Side-chain swaps in a minibinder against a DUF4176 protein

The target is a DUF4176 domain-containing protein from Eubacteriales.

Target sequence: MTKEEMFKEMEKMAPVLERNGVDIVLGKRIPGSFTRGYFFNGEAGLWEVYSCGERNDYFIEKQTGSEQEAVEELYQIAKYEYESTLRYLERERQRKERMQNGQR

Starting binder sequence: GDRDRDRDRDRDRDYAIELMKRVVKRALKRLAPADRLDELYDRAIDMLRDDPDRFQQLVDLIRDNPDMEPAELMARIEAILQ

This is the structural model for those sequences.
Amino acid sequence: MTKEEMFKEMEKMAPVLERNGVDIVLGKRIPGSFTRGYFFNGEAGLWEVYSCGERNDYFIEKQTGSEQEAVEELYQIAKYEYESTLRYLERERQRKERMQNGQR
Amino acid sequence: GDRDRDRDRDRDRDYAIELMKRVVKRALKRLAPADRLDELYDRAIDMLRDDPDRFQQLVDLIRDNPDMEPAELMARIEAILQ
Repeated sequence: MTKEEMFKEMEKMAPVLERNGVDIVLGKRIPGSFTRGYFFNGEAGLWEVYSCGERNDYFIEKQTGSEQEAVEELYQIAKYEYESTLRYLERERQRKERMQNGQR
Repeated sequence: GDRDRDRDRDRDRDYAIELMKRVVKRALKRLAPADRLDELYDRAIDMLRDDPDRFQQLVDLIRDNPDMEPAELMARIEAILQ
């Protein structure tokens, strides 16, 4: 899968992820709570994939000389979060149906 | 086999907790005064630990009311966090 194809797939995922509190950032370092991204770290001379936790804590997920590999890592992170978000939303929909039916 | 299903359920539960935290923090970032954000989020995290059913009510309030007036939503959030 090319870098451009992975960007297009992540753009399709982004509305769902952003609605559920995850920001995907391509090609720039913009740290913030629950952000995932990649950028070129000029100090390290490497492409860096990063994530930020709930308290803005910064995690390096991967560093690599290949932008292709960095985008692949971010893509796998985004895909995992997207699929997990979809499973969560379906479980929540089912839970709420049971509650509404039980309250009637 | 069964170990893989148990790990998948644990991951899904852990991810659901993370998602609920994201929902709450994103709402507080939009609605709360900046100087109260950390305090209110700390209260929410304490509630997740101490009264997870009430934390679920907080998440449901936020998710089920996307069109509620911001001041009203914030007042209801604070009432739950009391």

Every structure and every effect on binding here comes from a computer prediction, not from a measurement.

The first candidate makes the swaps M20V+R63W in the starting binder, our parent. Binder Met20 rests against target Tyr88, and binder Arg63 hydrogen-bonds to target Asn20. As long as this pair is included, the binder is predicted to fall far short of the parent. No reliable bound arrangement emerges, so there are no new contacts to read, and neither swap can be blamed alone. Both are dropped.

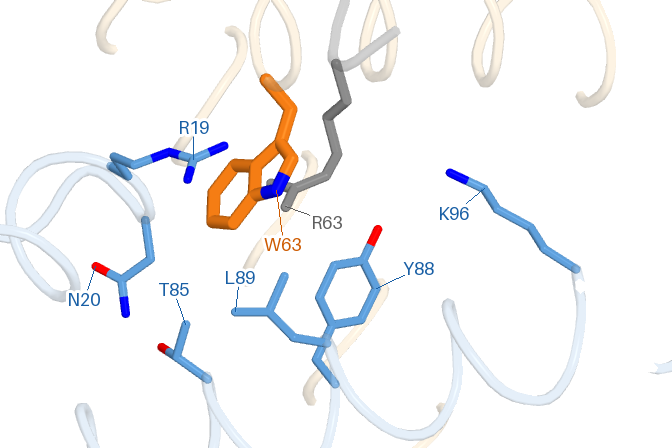
R63W near target Asn20, Tyr88 and Leu89, with the old side chain gray, the new one orange and target residues blue. Dashes in these pictures mark polar contacts in a single prediction; the text counts only contacts that most of the models share.

Next comes K29M+D60T. Binder Lys29 only grazes target Ser33, while binder Asp60 forms a salt bridge with target Arg95 and lies near the like-charged target Glu92. On this prediction, the pair would make binding much weaker. Met29 is as marginal as the lysine was, and Thr60 hardly reaches Arg95. The lost salt bridge is the likelier cause, although the swaps are not tested separately.

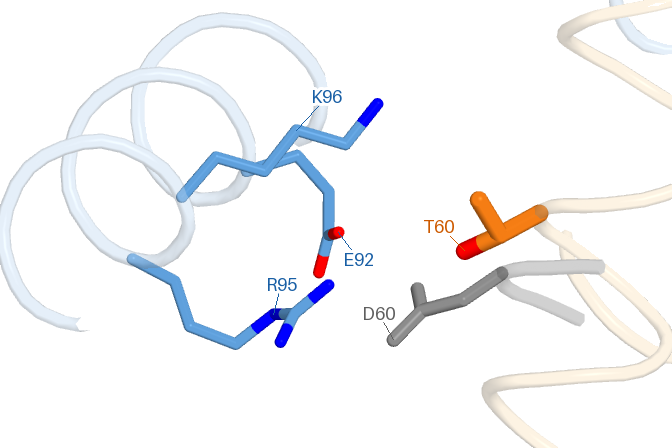
D60T beside target Glu92, Arg95 and Lys96.

R26Y replaces an arginine in the binder's first helix that lies against target Gly21. Predicted affinity shows a steep decline from the parent. The tyrosine finds no lasting contact, and binder Asp12 loses its salt bridge to target Arg91. A flexible, positive side chain probably suits this loop, with acidic target Asp23 nearby, better than a stiff ring does.

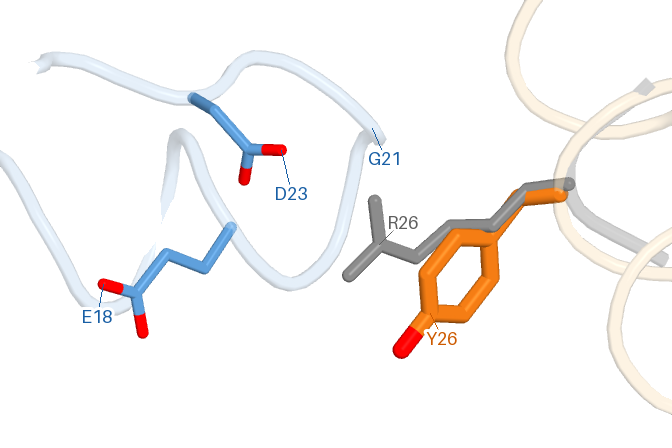
R26Y with target Glu18, Gly21 and Asp23.

D12H+D60L removes two binder acids: Asp12, which pairs with target Arg87 and Arg91, and Asp60, which pairs with target Arg95. After these swaps, the binder is expected to bind far more loosely. It cannot be placed on the target with confidence. Taking negative charge away from an arginine-rich target helix is a plausible cause, but each swap's share is unknown.

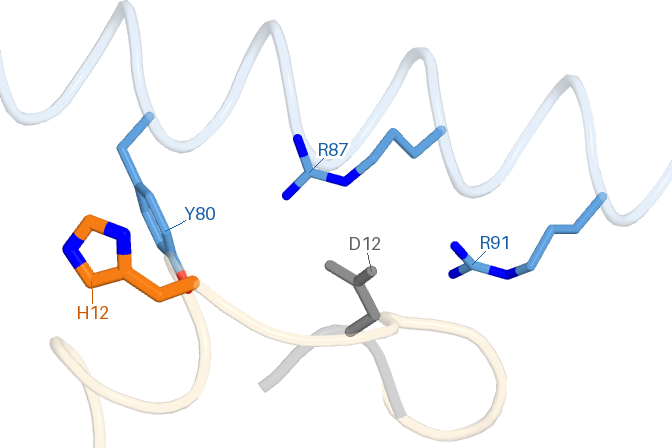
D12H, laid onto the parent's pose, with target Tyr80, Arg87 and Arg91.

L19N+K25Y alters the binder's first helix. Leu19 nestles against target Asn20, Thr85 and Tyr88. Binder Lys25 touches target Ser33 and Phe34, hydrogen-bonding to Ser33 and the backbone of target Glu54. The computed verdict on the pair is affinity-reducing. Asn19 keeps only Tyr88, Tyr25 loses the backbone bond, and binder Tyr41 comes away from target Arg55. Part of the cost may be that polar asparagine fills the leucine's space poorly.

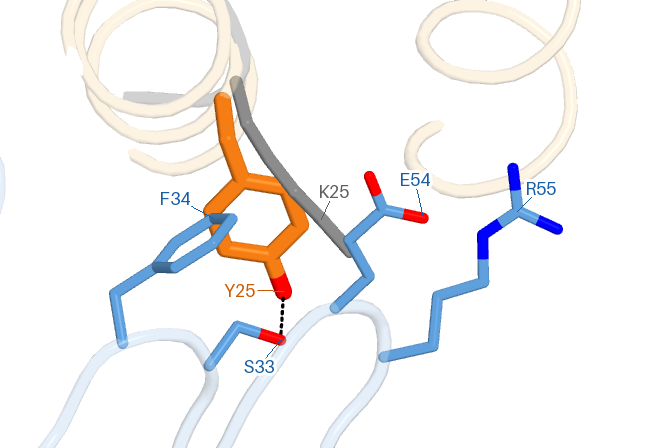
K25Y among target Ser33, Phe34, Glu54 and Arg55.

R63A trims the arginine in the binder's third helix that hydrogen-bonds to target Asn20. With this swap included, the binder is predicted to underperform the parent. Alanine makes no stable contact. Elsewhere, binder Lys21 settles against target Glu54, and binder Asp12 lets go of target Arg91. This single swap suggests that the arginine's reach and hydrogen bonding are useful.

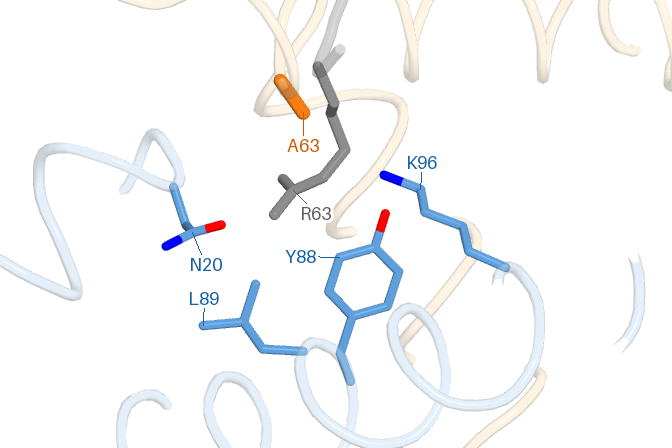
R63A with target Asn20, Tyr88, Leu89 and Lys96.

D50E lengthens an acid in the binder's second helix that has no regular contact with the target. On this prediction, binding would be essentially no different. Glutamate does not engage the target either, as one might expect of a conservative change outside the interface. The starting binder remains the parent.

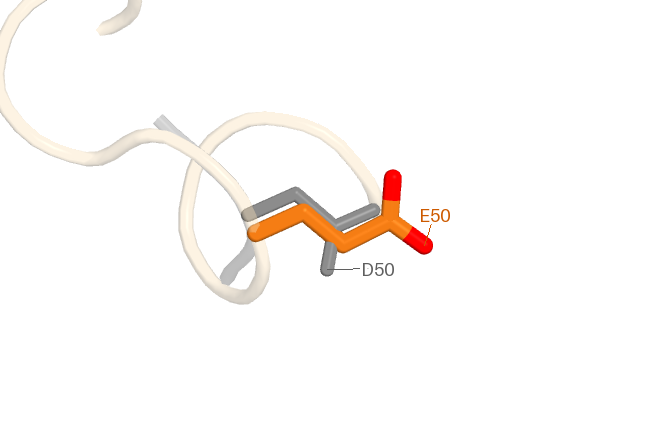
D50E, with no target residue close enough to draw.

R22S shortens a residue in the binder's first helix. Arg22 lies against target Gly21, Val22 and Phe34 and forms a salt bridge with target Glu81, while sitting close to positive target Arg36. Predicted affinity improves over the parent. Serine gives up the salt bridge and Val22, but keeps Gly21 and Phe34 and hydrogen-bonds to the Gly21 backbone. Binder Arg26 now bonds to that backbone too, and binder Arg63 to target Tyr88, though binder Lys25 leaves Phe34. Relief of crowding and charge repulsion may let the binder sit better. This candidate becomes the parent.

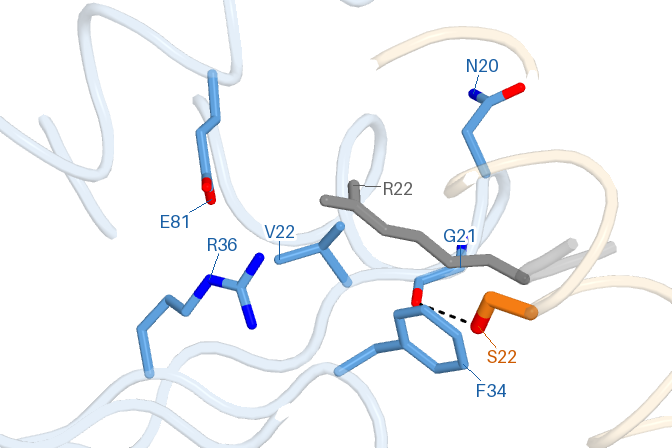
R22S among target Gly21, Val22, Phe34, Arg36 and Glu81.

I45H changes an isoleucine in the binder's second helix that only brushes target Glu54 and Arg55. After the swap, the binder is expected to bind more loosely. His45 gains a hydrogen bond to Glu54, while binder Asp12 trades its salt bridge with target Arg91 for a hydrogen bond to target Ser84. These contacts do not clearly explain the decline, and they show that an added hydrogen bond need not help. Ile45 stays.

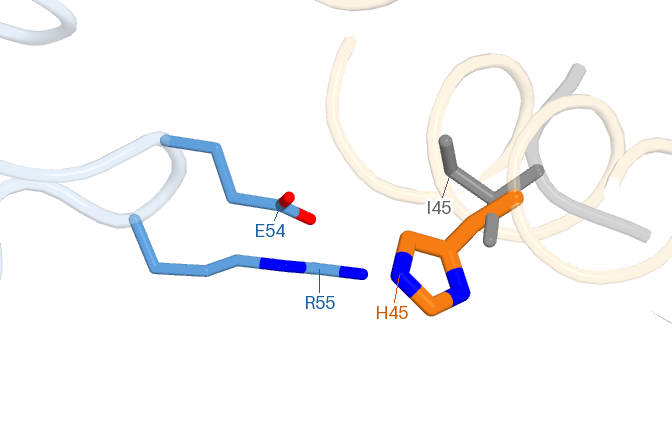
I45H beside target Glu54 and Arg55.

Y15F+K25N returns to the binder's first helix. Tyr15 rests on target Glu81, Ser84 and Thr85, hydrogen-bonding to Thr85 and the Glu81 backbone. Binder Lys25 bonds to target Ser33 and the backbone of target Glu54. The pair is computed to be affinity-enhancing. Phe15 loses the hydrogen bonds but keeps the packing and adds target Val22, while Asn25 shifts onto target Phe34. New hydrogen bonds link the backbone of binder Arg11 to target Tyr80, and binder Asp12 to target Tyr80 and Ser84. A ring without a hydroxyl may fit more snugly, but the credit belongs to the pair. Both swaps join R22S in the new parent.

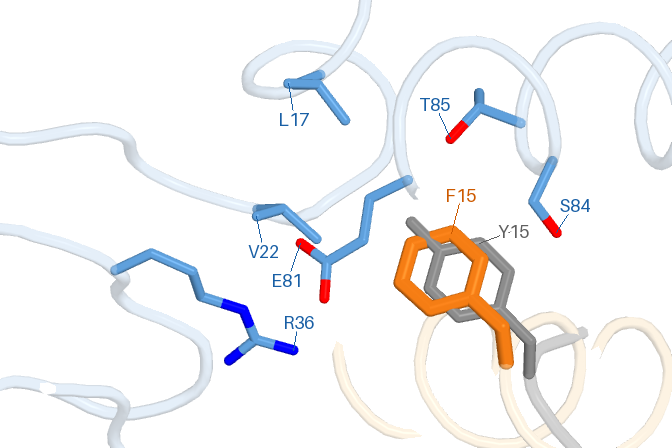
Y15F with target Val22, Glu81, Ser84 and Thr85.

A16L+R63N changes two binder residues that lean on target Tyr88. Arg63 also hydrogen-bonds to that tyrosine and to target Asn20. As long as it carries both swaps, the binder is predicted to trail the parent by a wide margin. Its position on the target becomes uncertain, leaving no contacts to interpret. Leucine may crowd the tyrosine, asparagine may fall short of it, or both.

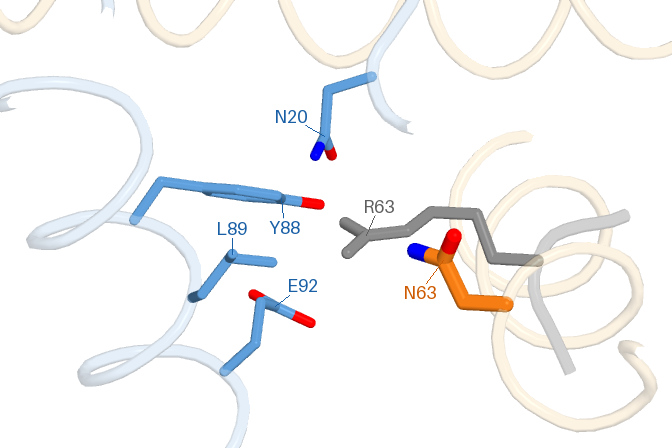
R63N near target Asn20, Tyr88, Leu89 and Glu92.

Q56N shortens a glutamine in the binder's third helix that hydrogen-bonds to target Glu92 and lies along target Arg95. On this prediction, the swap would weaken binding. Asn56 holds neither partner, and binder Asn25 slips off target Phe34. Since the amide group is preserved, the likely problem is the loss of one carbon's worth of reach.

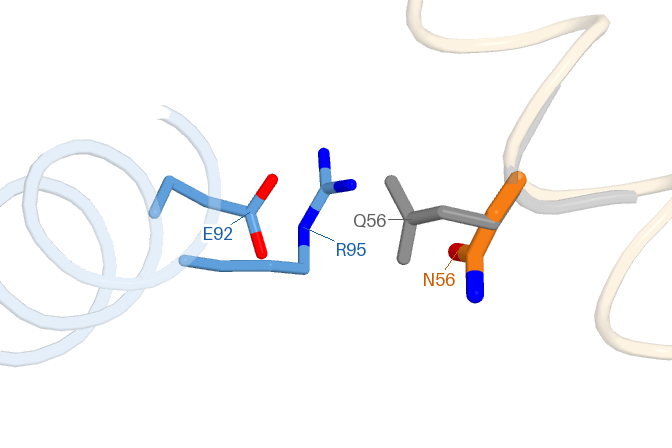
Q56N beside target Glu92 and Arg95.

E18L+D60N neutralizes two binder acids that each sit near a target acid. Binder Glu18 touches target Phe34 close to target Glu54, and binder Asp60 pairs with target Arg95 close to target Glu92. Modelled affinity drops sharply from the parent. Leu18 keeps Phe34, but Asn60 only skims its neighbors. Binder Gln56 also loses Arg95, and binder Asp12 its bond to target Tyr80. Losing the salt bridge may outweigh any relief from repulsion, though the leucine could contribute too.

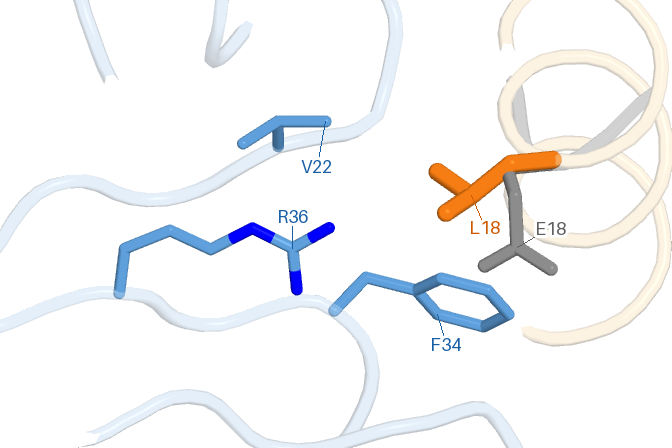
E18L with target Val22, Phe34 and Arg36.

Q56D puts an acid in place of binder Gln56, the partner of target Glu92 and Arg95. After this swap, the binder is expected to hold on much more loosely. Aspartate makes no lasting contact, and binder Lys21 loses touch with target Phe34. It is as short as asparagine, and repulsion from Glu92 may explain why it fares worse.

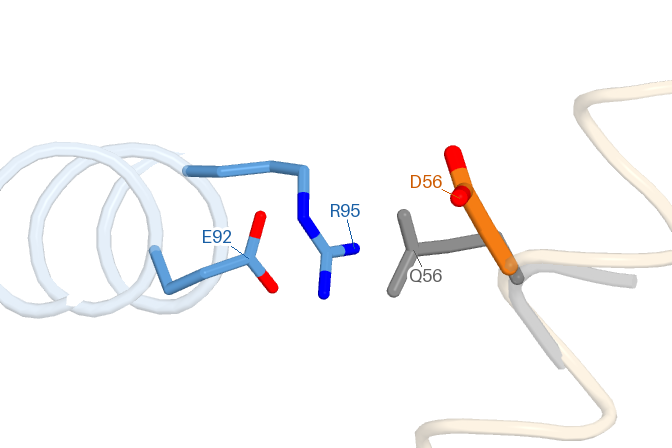
Q56D next to target Glu92 and Arg95.

F15Y+S22R restores two starting residues while keeping binder Asn25. Binder Phe15 sits against target Val22, Glu81, Ser84 and Thr85, and binder Ser22 touches target Gly21 and Phe34, bonding to the glycine's backbone. The computed verdict is strongly affinity-reducing. Tyr15 hydrogen-bonds to Glu81 but leaves Val22 and Thr85. Arg22 regains its salt bridge to Glu81, along with its closeness to target Arg36. The hydrogen bonds from binder Arg11 and Asp12 to the target's Tyr80 and Ser84 region disappear. Polar contacts with Glu81 seem a poor exchange for the parent's fit.

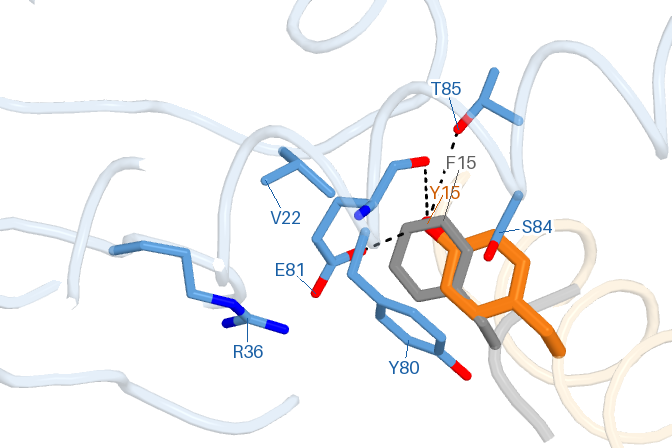
F15Y among target Val22, Arg36, Tyr80, Glu81, Ser84 and Thr85.

R63L places a hydrophobic side chain where binder Arg63 lies against target Tyr88 and hydrogen-bonds to both it and target Asn20. With this swap included, the binder is predicted to underperform the parent. Leucine scarcely meets Tyr88 and cannot form those bonds, although binder Leu19 gains contact with Asn20. As with alanine, the loss of a long, polar side chain probably accounts for the decline. The parent is kept.

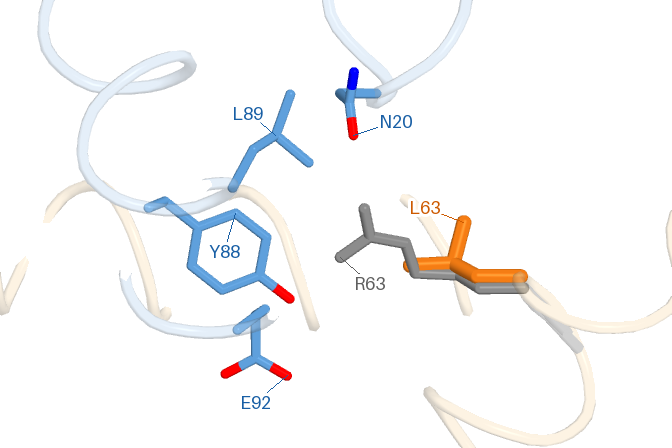
R63L with target Asn20, Tyr88, Leu89 and Glu92.

The best design overall carries Y15F+R22S+K25N. It is predicted to bind far better than the starting binder, and its interface is modelled with confidence.

Final binder sequence: GDRDRDRDRDRDRDFAIELMKSVVNRALKRLAPADRLDELYDRAIDMLRDDPDRFQQLVDLIRDNPDMEPAELMARIEAILQ

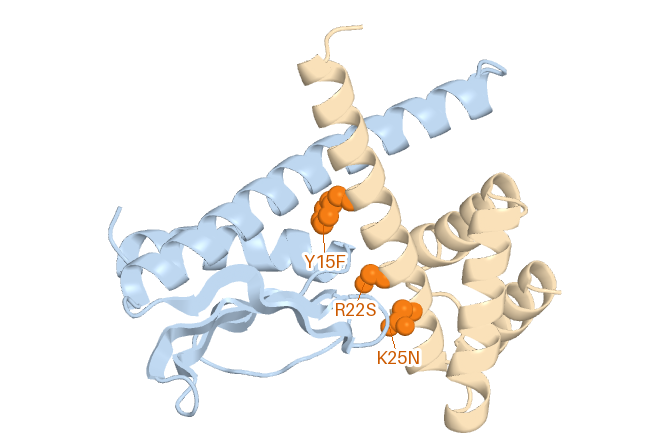
The final complex, with the target pale blue, the binder pale orange and the side chains that differ from the start as orange spheres.

The predictions favor an interface built around the binder's first helix. At position 22, they prefer a small serine, bonding to the backbone of target Gly21, over an arginine close to target Arg36. They favor Phe15 and Asn25 as a pair, with the ring against target Val22, Glu81, Ser84 and Thr85 and the asparagine on target Phe34. Binder Ala16, Leu19 and Met20 offer nonpolar surface to target Tyr88, and binder Asp12 offers an acid to target Arg87, though each of these was changed only alongside another swap. Position 26 does better with arginine than tyrosine, and in the final model it reaches target Asp23 and the backbone of target Glu18 and Gly21.

On the binder's third helix, the predictions favor polar side chains with the necessary reach and charge: Gln56 for target Glu92 and Arg95, Arg63 for target Asn20 and Tyr88, and probably Asp60 for its salt bridge to target Arg95. They argue against shortening binder positions 56 and 63, against histidine at 45, and against removing a salt-bridged acid merely because another acid lies nearby.